# Mutating a nanobody against stage V sporulation protein S

Target, stage V sporulation protein S from Clostridia: MEVLKVSSKTDVRRLGRALYHALKENGGEAVLQAMGAGAISQAVKGVAVARGLAAPEGADLKVVPGLTRVTVDGAERKAMQLRVFWR

Starting nanobody, numbered sequentially rather than by an antibody scheme: QVQLVESGGGLVQAGDSLRLACAASGITSSIDIMGWFRQAPGKEREYIARILVEFKLAYYADSVKGRYTISRDNAKNTAYLQMNSLKPEDTANYYCAAIDFSYSSTKSSSYKYWGQGTQVTVSS

In silico complex, binder last:
Amino acid sequence: MEVLKVSSKTDVRRLGRALYHALKENGGEAVLQAMGAGAISQAVKGVAVARGLAAPEGADLKVVPGLTRVTVDGAERKAMQLRVFWR
Amino acid sequence: QVQLVESGGGLVQAGDSLRLACAASGITSSIDIMGWFRQAPGKEREYIARILVEFKLAYYADSVKGRYTISRDNAKNTAYLQMNSLKPEDTANYYCAAIDFSYSSTKSSSYKYWGQGTQVTVSS
């Protein structure tokens, strides 16, 4: 499963549209990864946009948050992973 | 107001590779998806592949999976289609297309902007 890496500068509408397509192509599941409060905000807003796109199809989205450790430029950092489910 | 220009078509032999390019210009901020379609004589336009501008997520029709790769240079607003192990049945006019969003992004009727097409002919 491909992890979609979100930054604090990620456009929320584009993110929501991309998430919608990833969910449709990956059997109703996708993962967003965000480091820091700004990126996490954009990730959650992106889920809300994707939820709006899914609603006319009679679907809703569920999110399970988790923390993980990633290595960025040789340093260990904590990242939020949002596992998103099409229901 | 988006213009798409394809290039890279030509005549090749079975087993060869070819790379197509699609350069987008105009108000390209309104594009979230770029796709490739092909049309052989007497057939309907067939979905081949698409790439999302965000995250460069690439998706493929089953008929070309494993042989074709779509990619994008976001700085140049250009999508590429690398075609490997070409077969005579890949002979077609190849069209680049683009949209901001559609629920049915594998259907040609969903795409707003189209290029002129570039011919690919694969001889046996």

All structures and outcomes here are computational predictions, and none has been tested by experiment.

## Round 1: phenylalanine in place of Leu52

With phenylalanine in place of Leu52 in the nanobody's CDR2, predicted affinity decreases sharply. The leucine rests against Ala18 and His21 on a target helix. The mutant cannot be placed reliably on the target, so no new contacts explain the loss. The starting design remains the incumbent.

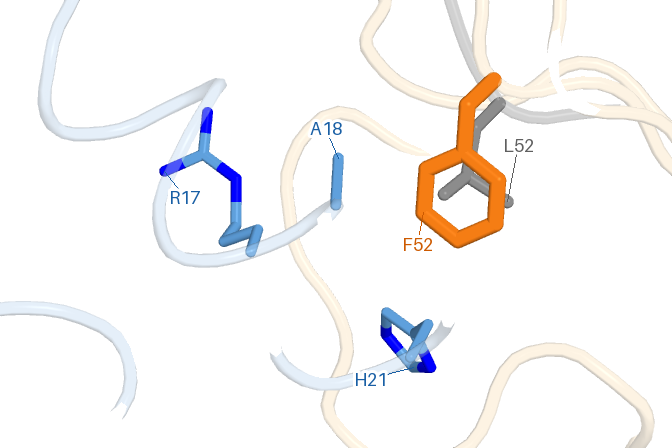
Phenylalanine in place of Leu52 near target Arg17, Ala18 and His21, with the old side chain gray, the new one orange and target residues blue. Dashes in these pictures mark polar contacts in a single prediction; the discussion ignores those that don't recur across predictions.

## Round 2: glutamate in place of Asp32, lysine in place of Tyr59, arginine in place of Ser105

Predicted binding after these three mutations is far worse than the incumbent's. Asp32 in CDR1 forms salt bridges with target Arg14 and Arg17, Tyr59 in CDR2 lies against target Glu25, and Ser105 in CDR3 grazes target His21. No dependable complex emerges and no single mutation can be blamed. All three are dropped.

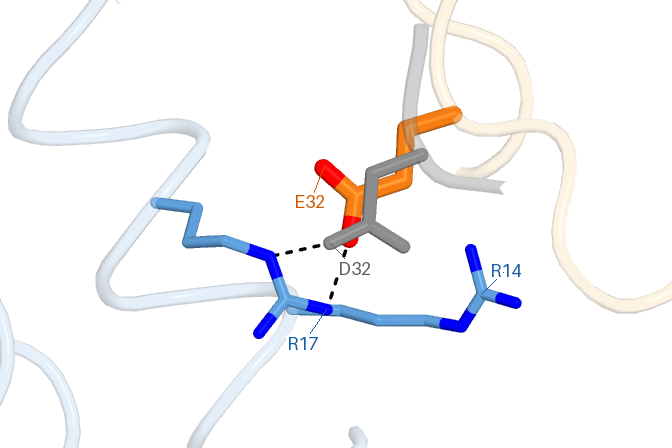
Glutamate in place of Asp32, with target Arg14 and Arg17.

## Round 3: alanine in place of Asp100

With alanine in place of Asp100 in CDR3, computed affinity holds steady. Either side chain only brushes target Arg17, which suggests that the aspartate's charge contributes little. The incumbent stays.

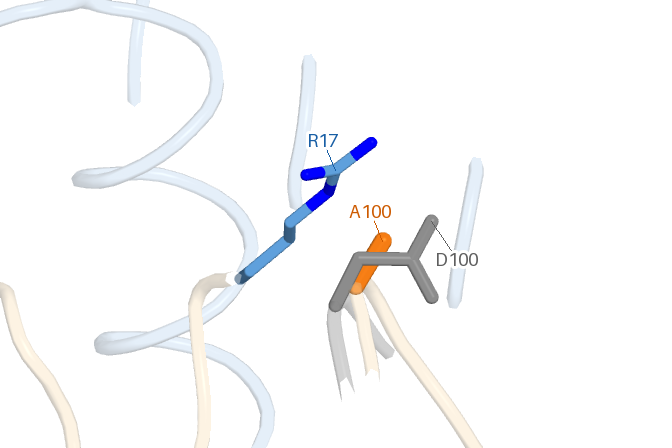
Alanine in place of Asp100, with target Arg17.

## Round 4: tryptophan in place of Phe101, proline in place of Tyr103, aspartate in place of Ser104

These CDR3 mutations are a probable improvement in modelled binding. Trp101 meets the same target residues as the phenylalanine (Arg17, Tyr20, His21 and Leu53) with a larger ring system. Pro103 gives up the tyrosine's contacts with target Leu53 and Glu57, but its backbone hydrogen-bonds to target Tyr20. Position 104 has no lasting contact in either form.

Elsewhere, the nanobody's Tyr59 reaches target Glu2, and its Ser102 backbone bonds to target His21. A larger aromatic and a stiffer loop may seat CDR3 better, though the credit cannot be divided. All three mutations enter the new incumbent.

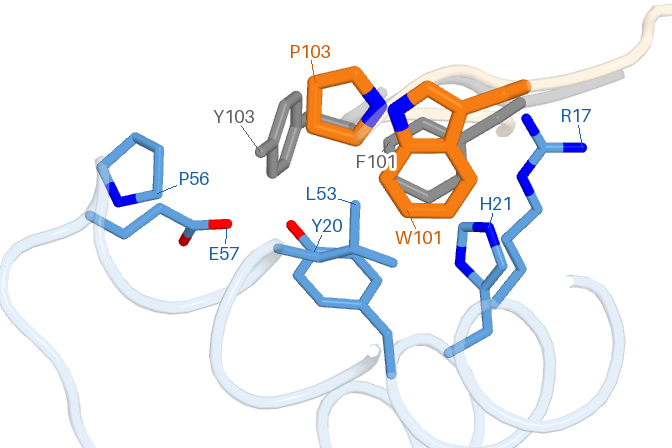
Tryptophan in place of Phe101 and proline in place of Tyr103, with target Arg17, Tyr20, His21 and Leu53.

## Round 5: phenylalanine in place of Leu52

With phenylalanine in place of Leu52, the nanobody is predicted to bind just as tightly as the incumbent. The ring keeps the contacts with target Ala18 and His21. Its neighbours adjust: Phe55 gains target Thr10 and Arg14, and Leu57 gains target Ala18, while Glu54 leaves target Arg14 and Pro103 loses its hydrogen bond.

The mutation is not kept, but the contrast with round 1 is instructive. Its effect evidently depends on the rest of the nanobody, here the altered CDR3.

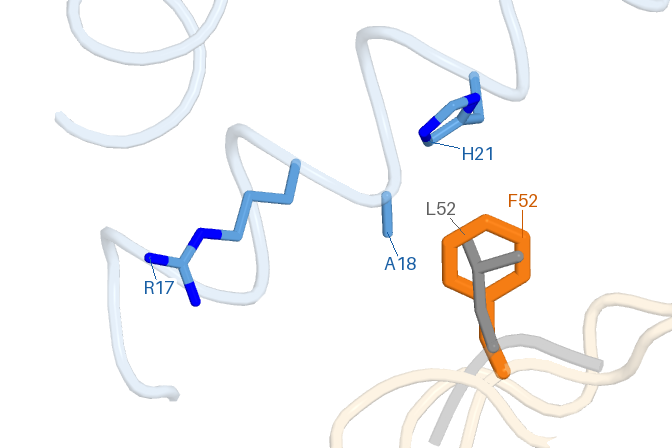
Phenylalanine in place of Leu52, with target Arg17, Ala18 and His21.

## Round 6: glutamate in place of Asp32, phenylalanine in place of Leu52

Carrying both mutations, the nanobody is expected to bind better than the incumbent. Glu32 preserves the salt bridges to target Arg14 and Arg17, and Phe52 again covers target Ala18 and His21. The neighbours shift much as in round 5, and the Ile31 backbone also loses its bond to target Arg14.

Since Phe52 alone is neutral, the gain points to glutamate or to the pairing. The longer acid may reach the arginines more comfortably. Both mutations are carried forward.

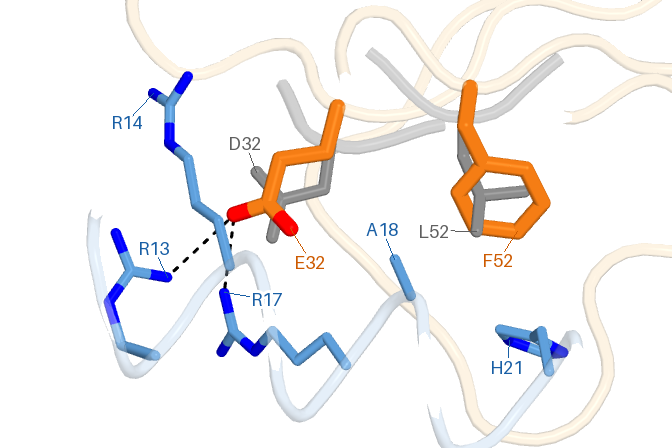
Glutamate in place of Asp32 and phenylalanine in place of Leu52, with target Arg14, Arg17, Ala18 and His21.

## Round 7: tyrosine in place of Phe52

With tyrosine in place of Phe52, predicted affinity holds. The ring stays on target Ala18 and His21 and adds hydrogen bonds to His21 and the Arg17 backbone, while the nanobody's Pro103 trades target Tyr20 for a backbone bond to His21. Buried polar groups must shed water, so new hydrogen bonds may only break even. Phe52 stays.

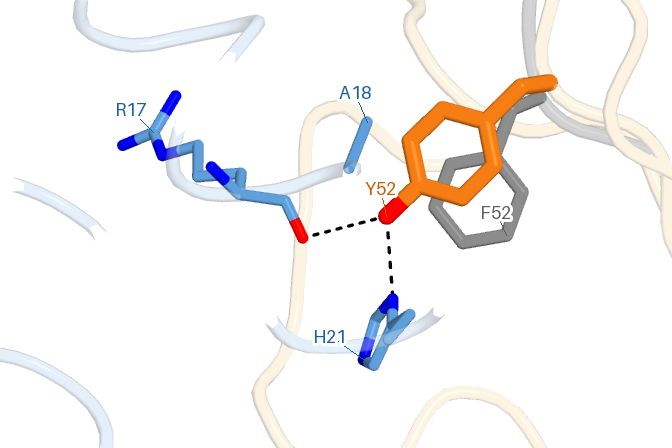
Tyrosine in place of Phe52, with target Arg17, Ala18 and His21.

## Round 8: isoleucine in place of Leu57

Modelled binding with isoleucine in place of Leu57 is on par with the incumbent's. This CDR2 leucine touches target Glu2, Leu4 and Ala18. Isoleucine, which branches closer to the backbone, keeps only Glu2, and the nanobody's Tyr59 lets go of that residue. These contacts seem dispensable. Leu57 is retained.

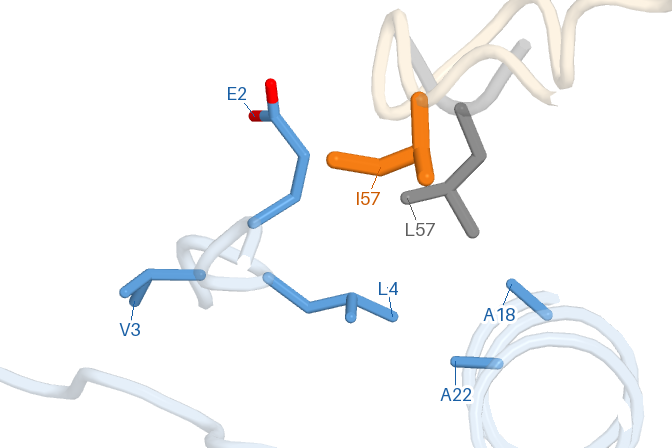
Isoleucine in place of Leu57, with target Glu2, Leu4 and Ala18.

## Round 9: lysine in place of Tyr59

With lysine in place of Tyr59, computed affinity holds steady. The tyrosine hydrogen-bonds to target Glu2 and lies against Glu25. Lysine might seem suited to these acids, but it only rests on Glu25, without a salt bridge. The nanobody's Leu57 meanwhile moves from target Leu4 toward His21 and Ala22. The incumbent is unchanged.

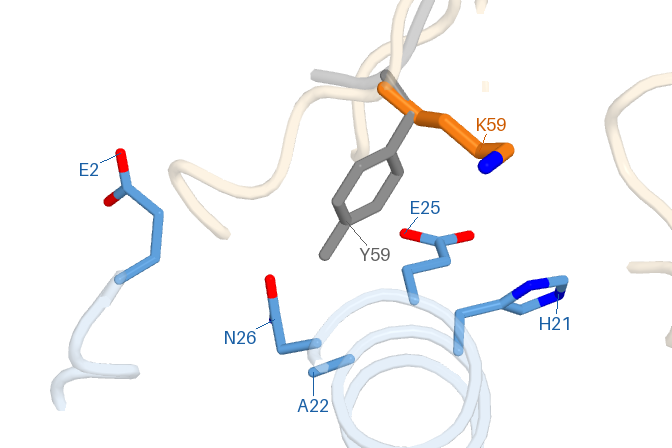
Lysine in place of Tyr59, with target Glu2 and Glu25.

## Round 10: serine in place of Trp101

Serine in place of Trp101 probably impairs binding severely, according to the prediction. The tryptophan spans target Arg17, Tyr20 and Leu53 and hydrogen-bonds to His21, whereas serine reaches only Arg17. The nanobody's Leu57, Tyr59 and Pro103 lose contacts too. This single mutation suggests that a large ring here anchors the wider interface. Trp101 stays.

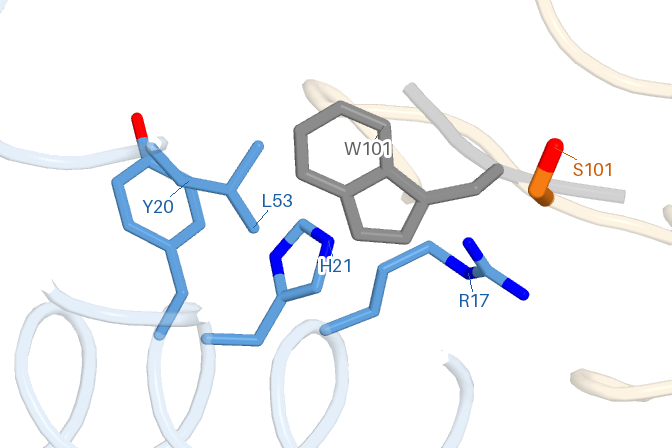
Serine in place of Trp101, with target Arg17, Tyr20, His21 and Leu53.

## Round 11: tryptophan in place of Phe52, phenylalanine in place of Leu57

With these mutations, the nanobody appears in the model to bind just as tightly. Trp52 keeps target Ala18 and His21, and Phe57 adds target Ala22 to the leucine's contacts. However, Glu32 loses its salt bridge to target Arg14, Phe55 leaves target Leu4, and Tyr59 switches its hydrogen bond from target Glu2 to Asn26. The extra bulk seems tolerated without benefit, and neither mutation is kept.

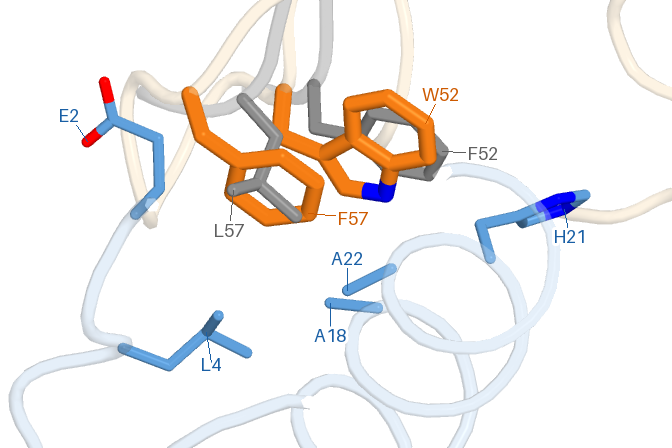
Phenylalanine in place of Leu57 and tryptophan in place of Phe52, with target Glu2, Leu4, Ala18, His21 and Ala22.

## Round 12: aspartate in place of Ser30, tyrosine in place of Phe55, valine in place of Tyr59

Carrying these mutations, the nanobody is predicted to bind far worse than the incumbent. Asp30 in CDR1 turns a glancing contact with target Arg14 into a salt bridge. But Tyr55 in CDR2 loses target Thr10 and Arg14, Val59 loses target Glu2, and both Phe52 and Leu57 lift off target Ala18.

Position 55 faces the nonpolar target residues Leu4, Leu15 and Ala18, where a hydroxyl may be unwelcome, although this round does not isolate it. The set is dropped.

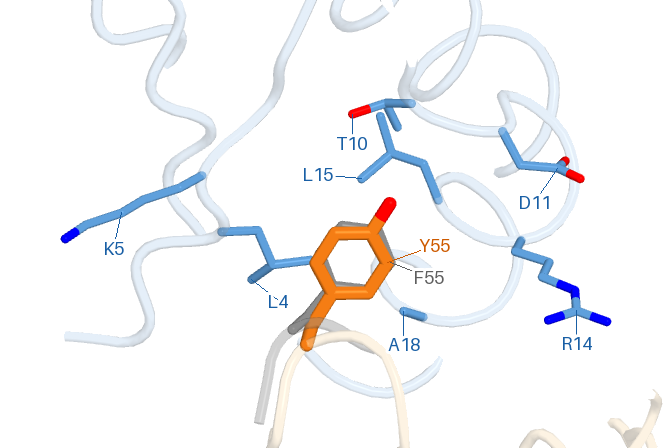
Tyrosine in place of Phe55, with target Leu4, Thr10, Arg14, Leu15 and Ala18.

## Round 13: tyrosine in place of Phe52, arginine in place of Tyr59, alanine in place of Pro103

As a result of these mutations, predicted affinity decreases steeply. Arg59 forms salt bridges with target Glu2 and Glu25, and Tyr52 hydrogen-bonds to target His21 and Glu25. Yet Tyr52 and Leu57 lose target Ala18, and Ala103 only skims target Tyr20, where proline sat firmly.

Tyr52 alone is neutral, so suspicion falls on the other two or on the combination. The new polar bonds apparently fail to repay the lost packing, and the incumbent stands.

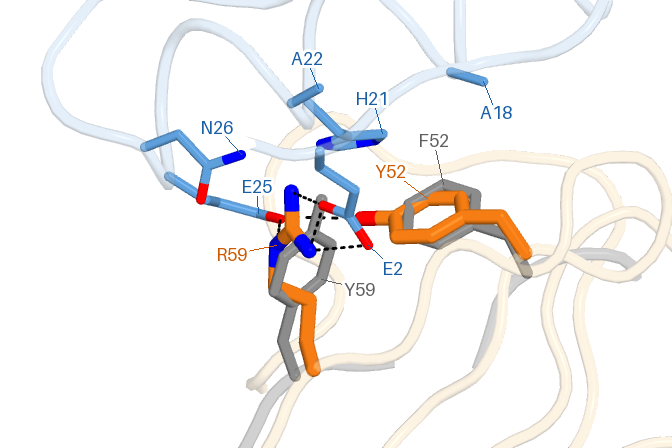
Arginine in place of Tyr59 and tyrosine in place of Phe52, with target Glu2, Ala18, His21 and Glu25.

## Round 14: serine in place of Phe52, threonine in place of Trp101, tryptophan in place of Pro103

Computed binding after these mutations is far worse than the incumbent's. Ser52 makes no lasting contact, Thr101 just grazes target Arg17, and Trp103 abandons target Tyr20 for a faint touch on His21. As in round 10, shrinking position 101 accompanies a large loss, and a tryptophan further along the loop does not rescue it. None is kept.

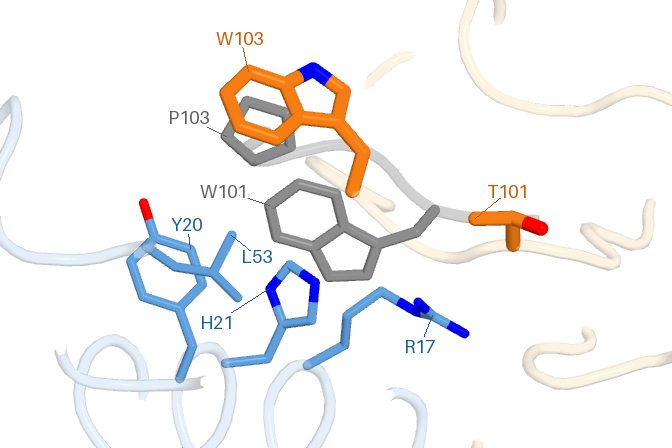
Threonine in place of Trp101 and tryptophan in place of Pro103, with target Arg17, Tyr20, His21 and Leu53.

## Round 15: tyrosine in place of Glu32, isoleucine in place of Leu57, tyrosine in place of Ser102

Under these mutations, predicted affinity goes down sharply. No trustworthy complex is obtained. Ile57 alone is tolerated, which directs attention to the tyrosines. One removes the charge paired with target Arg14 and Arg17, and the other adds bulk where the CDR3 backbone bonds to target His21. Either could be responsible, and the incumbent stays.

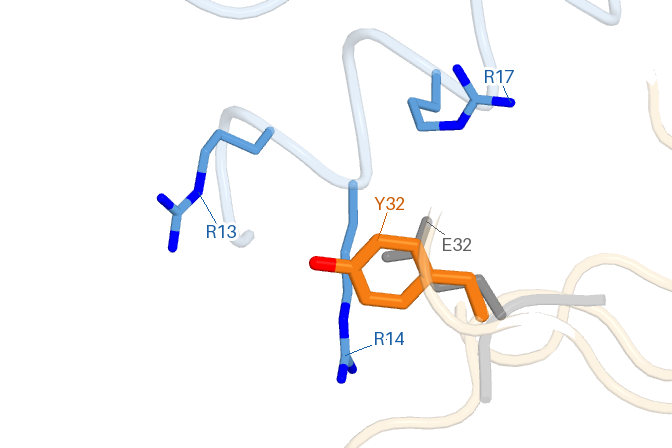
Tyrosine in place of Glu32, with target Arg13, Arg14 and Arg17.

## Round 16: tryptophan in place of Ile33, leucine in place of Arg50, isoleucine in place of Pro103

These mutations are a probable impairment of modelled binding. Trp33 in CDR1 presses more fully on target His21, but Phe52 loses that residue. Leu50 in CDR2 forfeits the arginine's salt bridge to target Glu25, and Ile103 meets target Arg17 and Leu53 instead of Tyr20. The added hydrophobic contact may not make up for the lost charge pair, though the causes cannot be separated. The set is dropped.

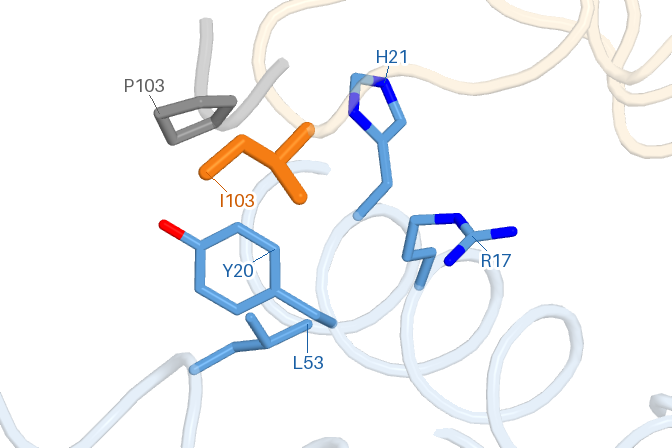
Isoleucine in place of Pro103, with target Arg17, Tyr20, His21 and Leu53.

## Round 17: histidine in place of Glu32, threonine in place of Arg50, phenylalanine in place of Pro103

With these mutations, the nanobody is predicted to bind far less tightly. Its position on the target becomes uncertain, so the new contacts are unknown. It has given up the acid facing target Arg14 and Arg17, the base facing Glu25, and the proline against Tyr20. Losing charge pairs at both ends of the helical site is a plausible cause. The incumbent is retained.

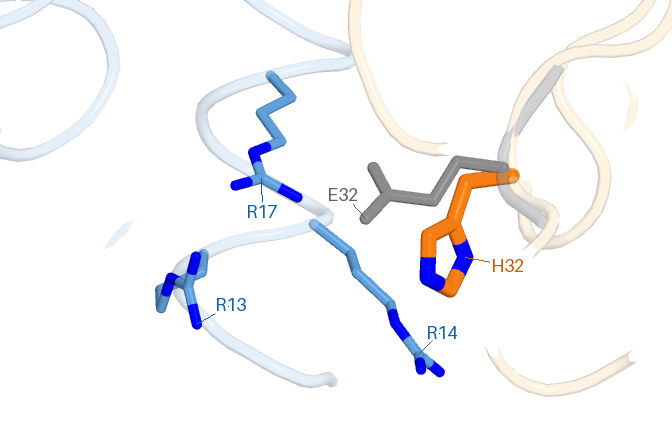
Histidine in place of Glu32, with target Arg13, Arg14 and Arg17.

## Round 18: alanine in place of Ser105

Carrying alanine in place of Ser105, the nanobody is expected to bind better than the incumbent. Both side chains merely brush target His21, so direct contact does not explain the gain. Arg50 acquires a hydrogen bond to target His21 and Phe55 leaves target Leu4, hinting at a small resettling of the loops. Ala105 is carried forward.

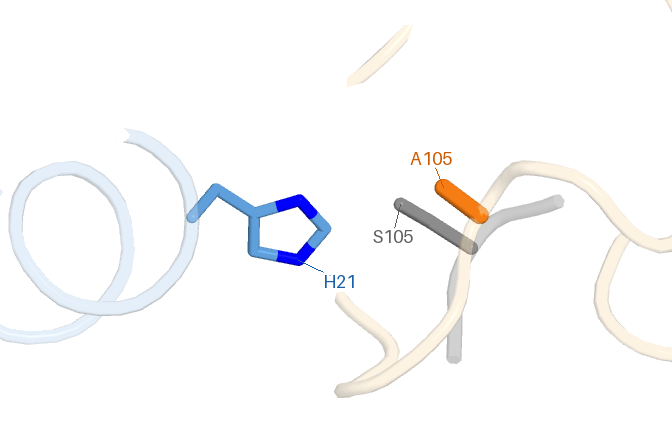
Alanine in place of Ser105, with target His21.

## Round 19: aspartate in place of Glu32, tyrosine in place of Phe55

As a result of these mutations, predicted affinity decreases greatly. Asp32 forms salt bridges with target Arg14 and Arg17, where the incumbent's glutamate now pairs only with Arg17, and the nanobody's Ile31 and Glu54 also engage Arg14. However, Tyr55 again loses target Thr10 and Arg14, and Trp101 loses its hydrogen bonds to target Arg17 and His21.

Both designs containing Tyr55 fare badly, but this one also reverses a mutation from round 6, so the blame remains uncertain. Neither mutation is kept.

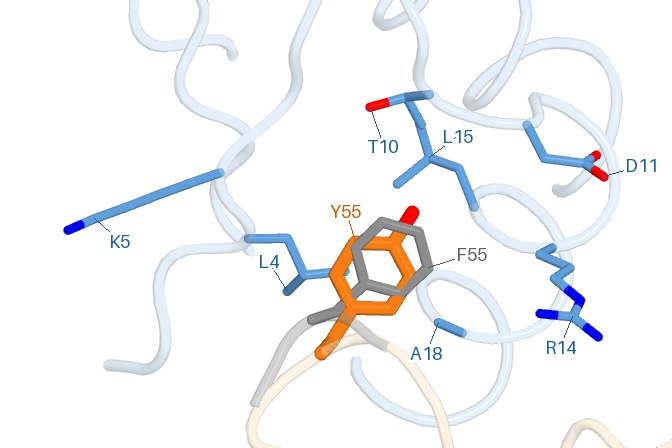
Tyrosine in place of Phe55, with target Leu4, Thr10, Arg14, Leu15 and Ala18.

## The final design

The best design is the incumbent from round 18, with Glu32, Phe52, Trp101, Pro103, Asp104 and Ala105. Its interface is modelled with confidence, and it is predicted to bind far better than the starting nanobody.

Final sequence: QVQLVESGGGLVQAGDSLRLACAASGITSSIEIMGWFRQAPGKEREYIARIFVEFKLAYYADSVKGRYTISRDNAKNTAYLQMNSLKPEDTANYYCAAIDWSPDATKSSSYKYWGQGTQVTVSS

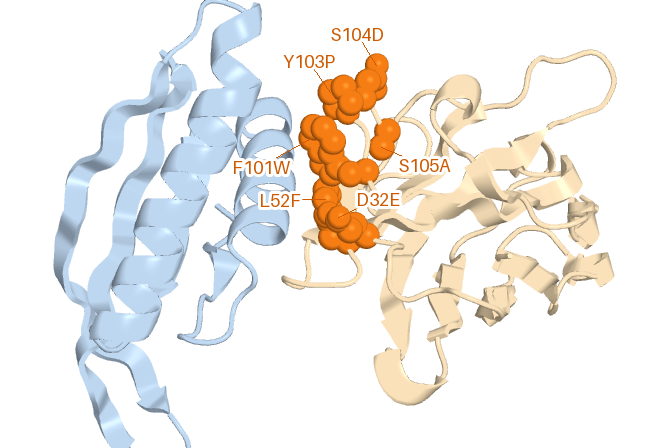
The final complex, with the target pale blue, the nanobody pale orange and side chains that differ from the start as orange spheres.

## What the target wants from a binder

The predictions favor a binder that covers the target helix from Arg14 to Glu25 with rings in the middle and complementary charges at the ends. The clearest need is a large aromatic at nanobody position 101, preferably tryptophan, against target Arg17, Tyr20, His21 and Leu53. In the favored loop, Pro103 rests on target Tyr20 and position 105 is alanine.

In CDR2, the predictions favor Phe55 against target Leu15 and Ala18, and a sizeable hydrophobic residue at 52 over Ala18 and His21, with aromatics tolerated there once CDR3 is remodelled. For the charges, they favor Glu32 facing target Arg14 and Arg17, and Arg50 facing target Glu25. Positions 57, 59 and 100 each accept a substitution with little effect.

The main thing to avoid is a small side chain at 101. Removing the charge at 32 or 50, replacing Pro103 and adding a hydroxyl at 55 also look unfavorable, though each is seen only in combination. Extra salt bridges should not be bought at the expense of packing, since every design that makes that trade is predicted to bind no better, and usually far worse.